Target, a Myb-like domain-containing protein (possibly one domain of it): MKCKSGFSKENLETYEVDGIKYRKSNHRMIYNPEFHENHGKKWSEEDKAYLVQMRPAMKWADLSLALGRTHDVCADKYYELKKQGKLEYYKNLEA

Starting binder, a nanobody numbered sequentially along its chain: EVQLVESGGGLVQAGGSLRLSCVASGIILSYNYMAWYRQPPGNERDWVATIGGTIIFYADSVKGRFTVSRDNAKNTLYLQMNSLEPEDTATYYCWDDDDEIWGQGTLVTVSS

Structure prediction before any mutation:
């Protein structure tokens, strides 16, 4: 969910598939330590480069799993880098 | 560039029906999770329905009255709204989760 100042409980509803929780409204995986190992950790230069270089070829759901961070955290970082004018820098960064 | 264009809104009497359309360009609709949201006057956007993969979900307030579907050949998402109530009055938005974009919205007004 992007921005809320008031909402129905249906915006928060989840469902499970094989023990994994997802948000009904957008099918995003709810925070799960088995999949989001890097939750709360600083972003290395390598992870930022991966994010920027792979976004054209990978959906957020796949980037989320590869980087060990939720969809929202990955997307927020990408747009932060875009706002800072850093996409071209990381696009060309070799790890 | 990705664009979503909603249409089909209008004024309808309570108990009536409308079908909304969302035409996508720049993406293949069937590869994504798509949703309908609505924003009642003076309120925040509320979720209505989601379709993608093998799933379809509805908000409880519309379940049994609204049906989401898609036509892959036309790259179009639909929302069939039946048994409309004044509380359904809102601007309805199409949403693409992966590209995180909204359409411009289409206004539905349900009179009593």
């Amino acid at each position: 969910m992007k921005c809320k100042s008031g909402f129905s409980k249906e915006n928060l509803e989840t469902y499970e598939v094989d023990g994994i929780k997802y948000r009904k409204s957008n099918h995003r995986m709810i925070y799960n330590p088995e999949f989001h190992e890097n939750h709360g950790k600083k972003w290395s230069e390598e992870d930022k480069a991966y994010l920027v270089q792979m976004r054209p070829a990978m959906k957020w759901a796949d980037l989320s799993l590869a980087l060990g961070r939720t969809h929202d955290v990955c997307a927020d970082k990408y747009y932060e880098l875009k706002k800072q004018g850093k996409l071209e820098y990381y696009k060309n960064l070799e790890a | 560039e990705v664009q979503l264009v909603e249409s089909g809104g209008g004024l309808v009497q309570a108990g009536g029906s409308l079908r909304l359309s969302c035409v996508a360009s720049g993406i293949i609709l069937s590869y994504n999770y798509m949703a309908w949201y609505r924003q009642p006057p003076g309120n925040e956007r509320d979720w209505v329905a989601t379709i993608g993969g093998t799933i379809i979900f509805y908000a409880d307030s519309v379940k049994g009255r609204f049906t989401v579907s898609r036509d892959n050949a036309k790259n179009t998402l639909y929302l069939q709204m039946n048994s409309l109530e004044p509380e359904d009055t809102a601007t309805y938005y199409c949403w693409d989760d992966d590209d995180e974009i909204w359409g411009q919205g289409t206004l539905v007004t349900v009179s009593s």

The target's site includes Glu10, Asn11, Arg55, Trp60, His71 and Tyr79 in helices, Tyr15 in a strand, and loop residues such as Lys24 through Arg28 and Lys59. Every structure here is computed, and every verdict on binding comes from a prediction about the interface, with nothing measured. Each trial alters the template, the best binder so far.

Problem 1. What happens with F57M in CDR2 and D97Q in CDR3?

Solution. By the model, this variant is far less likely to bind. In the template, Phe57 rests against target Tyr15 and Lys24, and Asp97 forms a salt bridge with target Arg28. The variant cannot be placed reliably, and neither replacement can be singled out.

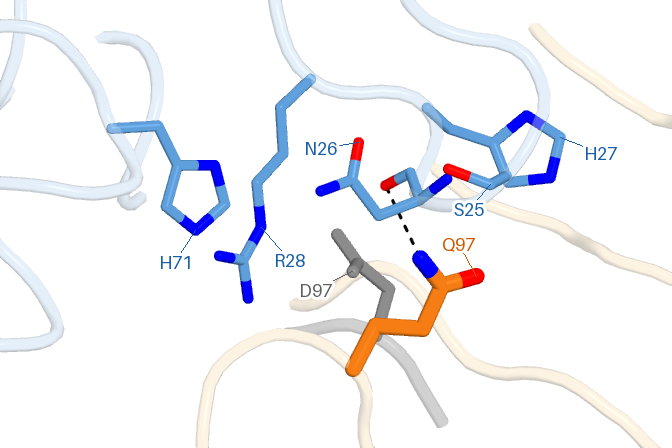
D97Q near target Asn26, His27 and Arg28, with the old side chain gray, the new one orange and target residues blue. Dashes in these pictures mark polar contacts in a single prediction; the text goes by what most predictions agree on, which may be fewer bonds.

Problem 2. How does Y31Q in CDR1 fare?

Solution. Binding becomes more likely in the model, and this is the new template. Both residues hydrogen-bond to target Lys59 through their own backbone, which needs no aromatic ring. The gain may be indirect: binder Glu100 acquires a hydrogen bond to target Tyr79 and no longer sits near the like-charged target Asp72.

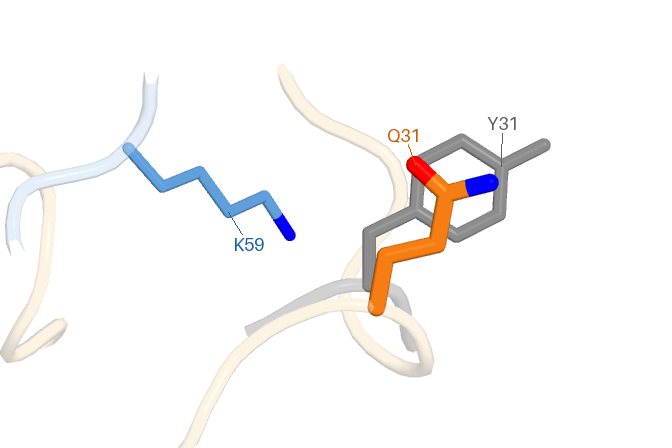
Y31Q beside target Lys59.

Problem 3. What does Y33W in CDR1 do?

Solution. The model rates it less likely to bind. Like tyrosine, tryptophan lies against target His27 and hydrogen-bonds to it. Binder Ile55 loses touch with target Tyr15, but the contacts offer no clear explanation.

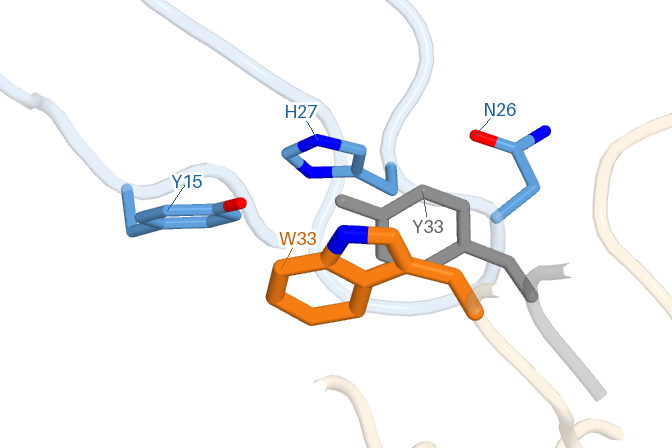
Y33W with target Tyr15, Asn26 and His27.

Problem 4. What follows from F57Q with D97Q?

Solution. Predicted binding is far less likely. Gln57 still meets target Tyr15 and Lys24, though with a more polar surface. Asp97 touches target Asn26 and pairs with Arg28, whereas neutral Gln97 hydrogen-bonds to the backbone of target Asn26 and His27. The missing salt bridge and the missing ring could both matter.

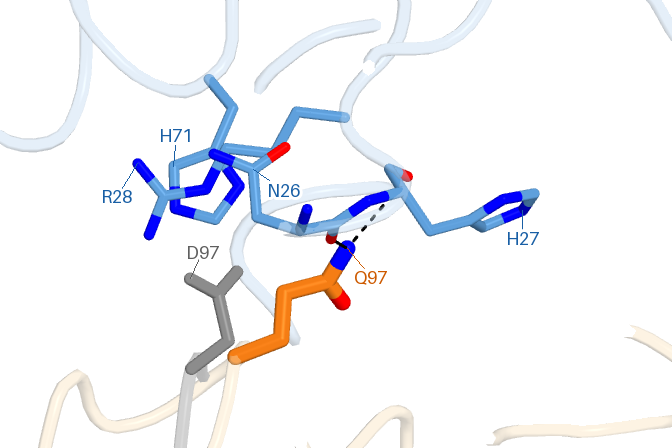
D97Q with target Asn26, His27 and Arg28.

Problem 5. How does D98F in CDR3 compare?

Solution. It is far less likely to bind, by the model, and has no dependable placement. Asp98 forms a salt bridge with target Arg55, contacts Lys59 and hydrogen-bonds to the backbone of Trp60. A phenyl ring offers neither charge nor hydrogen bonding, which probably explains the loss.

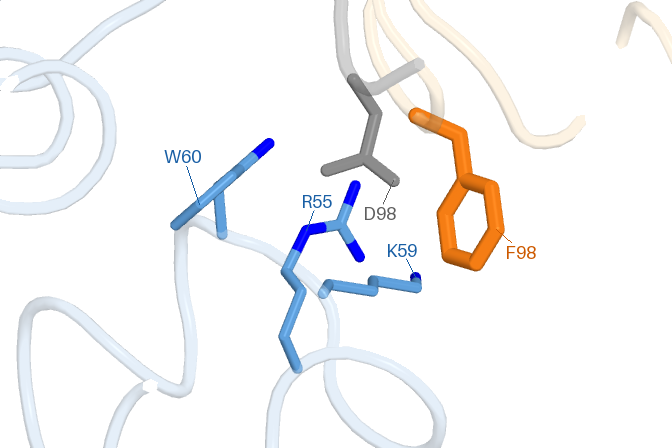
D98F with target Arg55, Lys59 and Trp60.

Problem 6. What is the effect of D97A?

Solution. The model makes binding less likely. Alanine still touches target Asn26 but cannot pair with Arg28. Next door, binder Asp98 loses its hold on target Arg55 and Lys59, suggesting that Asp97 also helps position the loop.

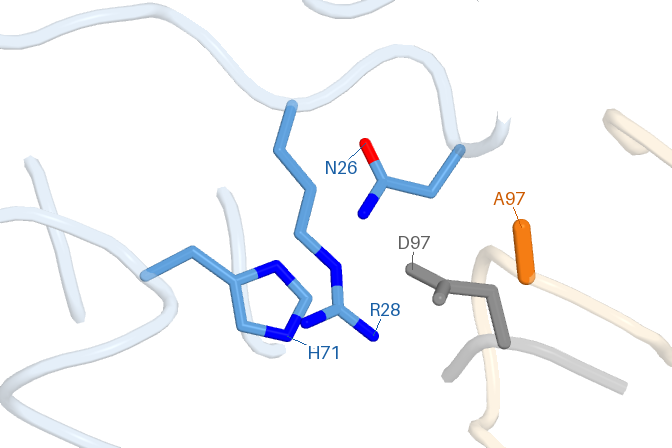
D97A with target Asn26, Arg28 and His71.

Problem 7. What about D97G with D99Y, both in CDR3?

Solution. Together they leave the binder far less likely to bind in the model. Gly97 gives up target Asn26 and Arg28 and only grazes His71. Where Asp99 brushes target Arg55, Tyr99 makes a backbone hydrogen bond to it and leans on Lys59. Binder Asp98 loses its Arg55 salt bridge, so the new contacts may be a poor trade for charge pairing.

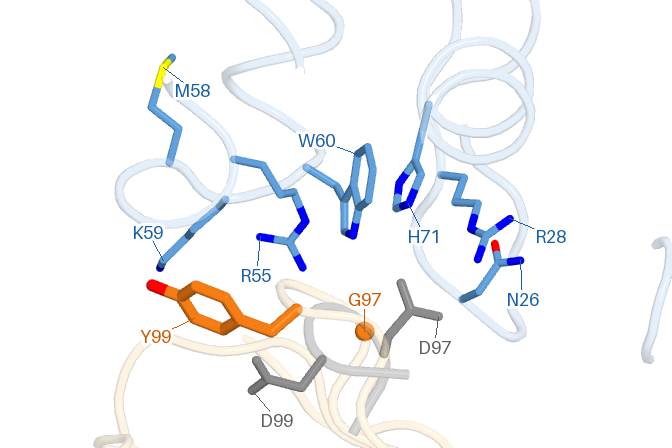
D97G and D99Y with target Arg28, Arg55, Lys59 and His71.

Problem 8. How does Y33W do alongside F57L?

Solution. This pair is more likely to bind, by the model, and becomes the template. Trp33 lies against target His27 without tyrosine's hydrogen bond, while Leu57 keeps phenylalanine's contacts with target Tyr15 and Lys24. Binder Thr50 gains a hydrogen bond to the Lys24 backbone. Since Y33W alone is a setback, F57L makes the difference here, perhaps by fitting better beside tryptophan. Its effect alone is untested.

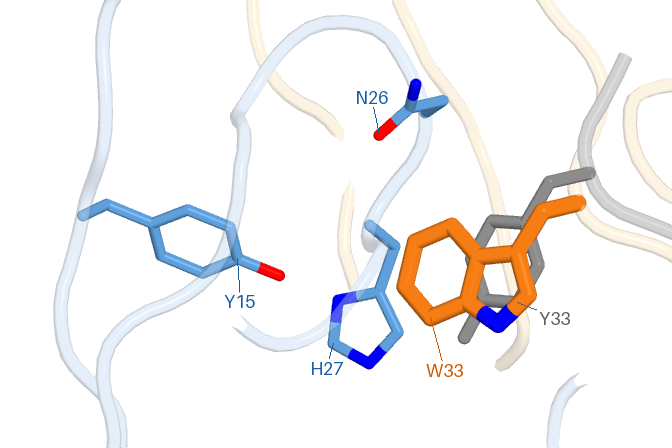
Y33W with target Tyr15, Asn26 and His27.

Problem 9. What does A59F in CDR2 bring?

Solution. The modelled likelihood of binding is essentially unchanged, so the template stays. Ala59 sits against target Glu10, while phenylalanine only skims Asn11. Binder Trp47 and Asp60 also lose contacts with Glu10, apparently at little net cost.

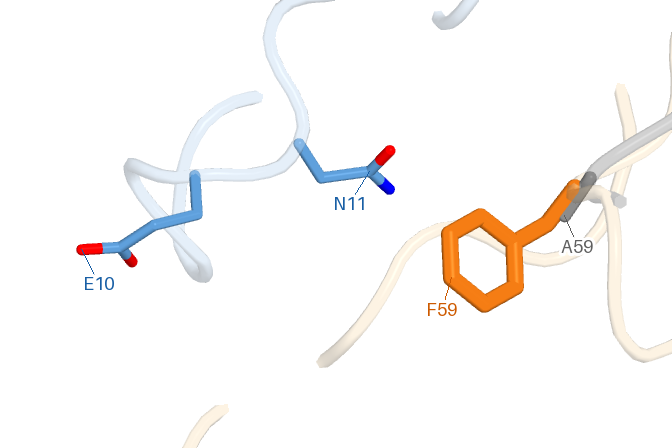
A59F with target Glu10 and Asn11.

Problem 10. What happens with L57D?

Solution. Binding is predicted to be far less likely, and no trustworthy complex emerges. Leucine covers target Tyr15 and Lys24. Despite the lysine's positive charge, a short acid seems a poor substitute, presumably because the ring and the lysine's hydrocarbon stem favor a nonpolar partner.

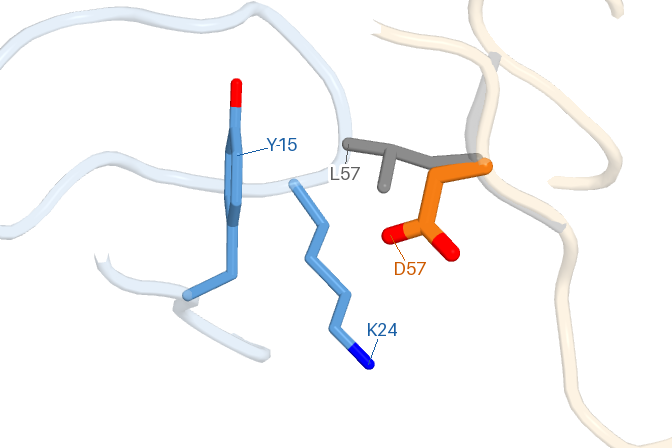
L57D laid onto the template's pose, beside target Tyr15 and Lys24.

Problem 11. How do L57R and D97H fare together?

Solution. The model finds the variant far less likely to bind and cannot position it with confidence. Arginine would put positive charge beside target Lys24, and histidine would remove the acid that pairs with target Arg28. Either could be responsible.

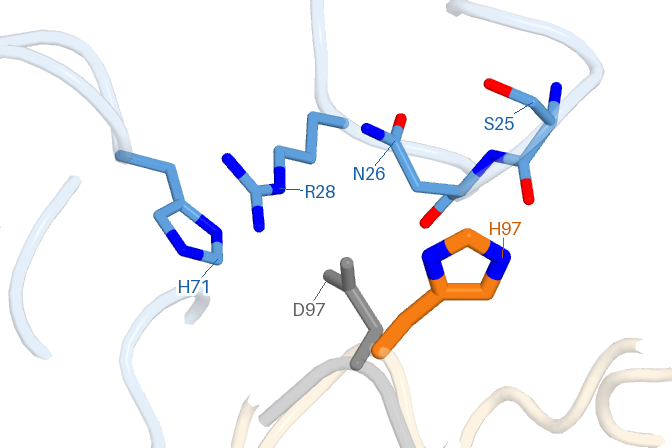
D97H laid onto the template's pose, near target Asn26, Arg28 and His71.

Problem 12. What does D97E do?

Solution. It is less likely to bind, by the model. Glutamate keeps the target Asn26 contact and Arg28 salt bridge, and binder Asp98 gains a bridge to target Lys59. However, binder Asn32 loses its hydrogen bond to Lys59, and binder Thr50 its packing with target Ser25. The extra methylene may shift the fit, so charge alone seems insufficient.

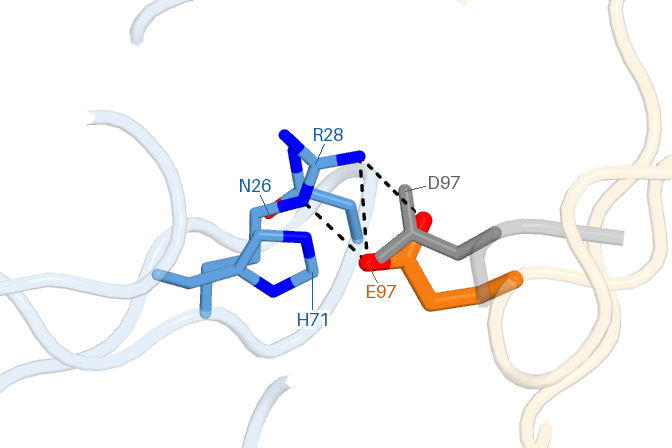
D97E with target Asn26, Arg28 and His71.

Problem 13. What does D98E do?

Solution. The model rates it more likely to bind, making it the template. Glutamate preserves aspartate's links to target Arg55, Lys59 and Trp60, and adds close packing with Trp60. Binder Glu100 leaves target Tyr79 and forms a salt bridge with Arg28. The longer reach plausibly suits this spot.

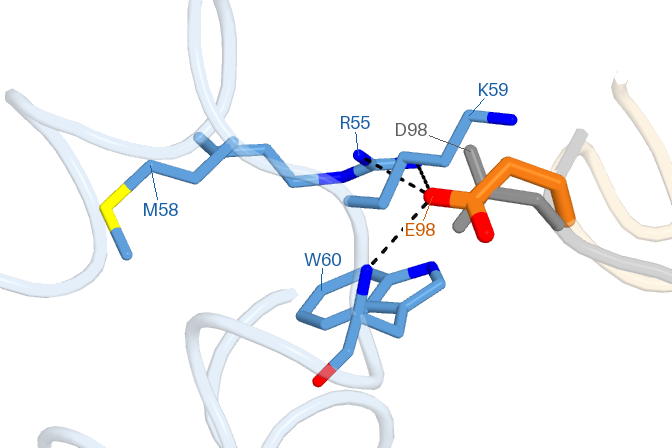
D98E with target Arg55, Lys59 and Trp60.

Problem 14. What results from L57R with D97E?

Solution. Binding is far less likely in the model, with no reliable arrangement to inspect. The replacements alter the contacts with target Tyr15 and Lys24 and with Asn26 and Arg28. D97E alone costs less on the previous template, which hints that Arg57 adds to the damage.

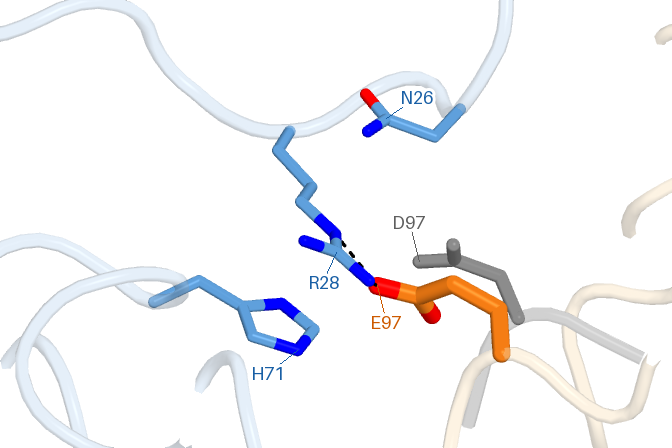
D97E with target Asn26, Arg28 and His71.

Problem 15. How does W33L compare?

Solution. The prediction is that it is less likely to bind. Leucine touches target Asn26 in place of His27, and binder Thr50 and Trp47 lose contacts with target Lys24, Ser25 and Asn11. An aromatic ring probably suits His27 better.

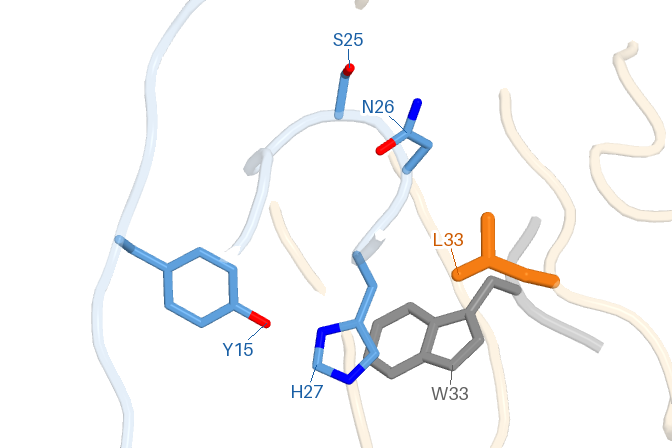
W33L with target Ser25, Asn26 and His27.

Problem 16. What is the effect of D97W?

Solution. By the model, the binder is far less likely to bind. Tryptophan spreads across target Asn26, Arg28 and His71 but forfeits the salt bridge, and binder Asn32 loses its hydrogen bond to target Lys59. Added bulk appears unable to replace a compact acid.

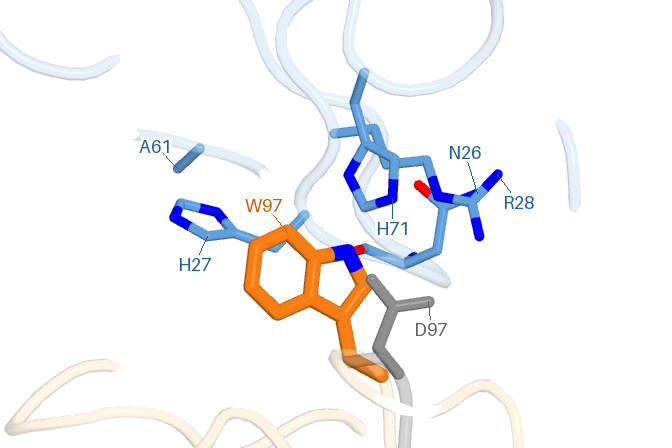
D97W with target Asn26, Arg28 and His71.

Problem 17. What about A35P in CDR1 with L57R?

Solution. This variant is predicted to be far less likely to bind, and its placement is uncertain. Ala35 only lightly contacts target Ser25, but proline could distort the binder's backbone. Arginine again displaces leucine from target Tyr15 and Lys24. The effects cannot be separated.

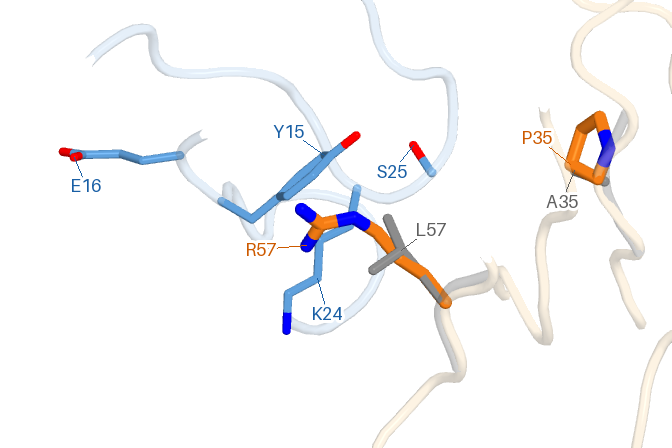
A35P and L57R laid onto the template's pose, near target Tyr15, Lys24 and Ser25.

The best design comes from trial 13 and carries Y31Q, Y33W, F57L and D98E. By the model, it is far more likely to bind than the start, and its interface is confidently predicted.

Final sequence: EVQLVESGGGLVQAGGSLRLSCVASGIILSQNWMAWYRQPPGNERDWVATIGGTIILYADSVKGRFTVSRDNAKNTLYLQMNSLEPEDTATYYCWDDEDEIWGQGTLVTVSS

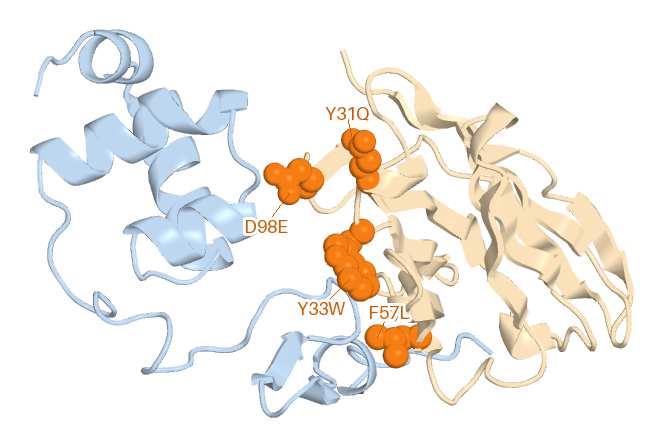
The final complex, with the target pale blue, the binder pale orange and side chains that differ from the start as orange spheres.

For this target, the predictions favor an acidic CDR3: aspartate at 97 for target Arg28, and glutamate at 98 for target Arg55 and Trp60, with binder Glu100 also pairing with Arg28. They favor a nonpolar side chain at 57 against target Tyr15 and Lys24, and an aromatic one at 33 against target His27, with Leu57 and Trp33 best taken together. Glutamine is preferred to tyrosine at 31, where the backbone meets target Lys59. Binder Trp47 and Thr50, never varied, support the interface around target Lys24 and Ser25.

The predictions argue against removing or lengthening the acid at 97, phenylalanine at 98, leucine at 33 and aspartate at 57. Arginine at 57 is also suspect, though it is tested only alongside other replacements.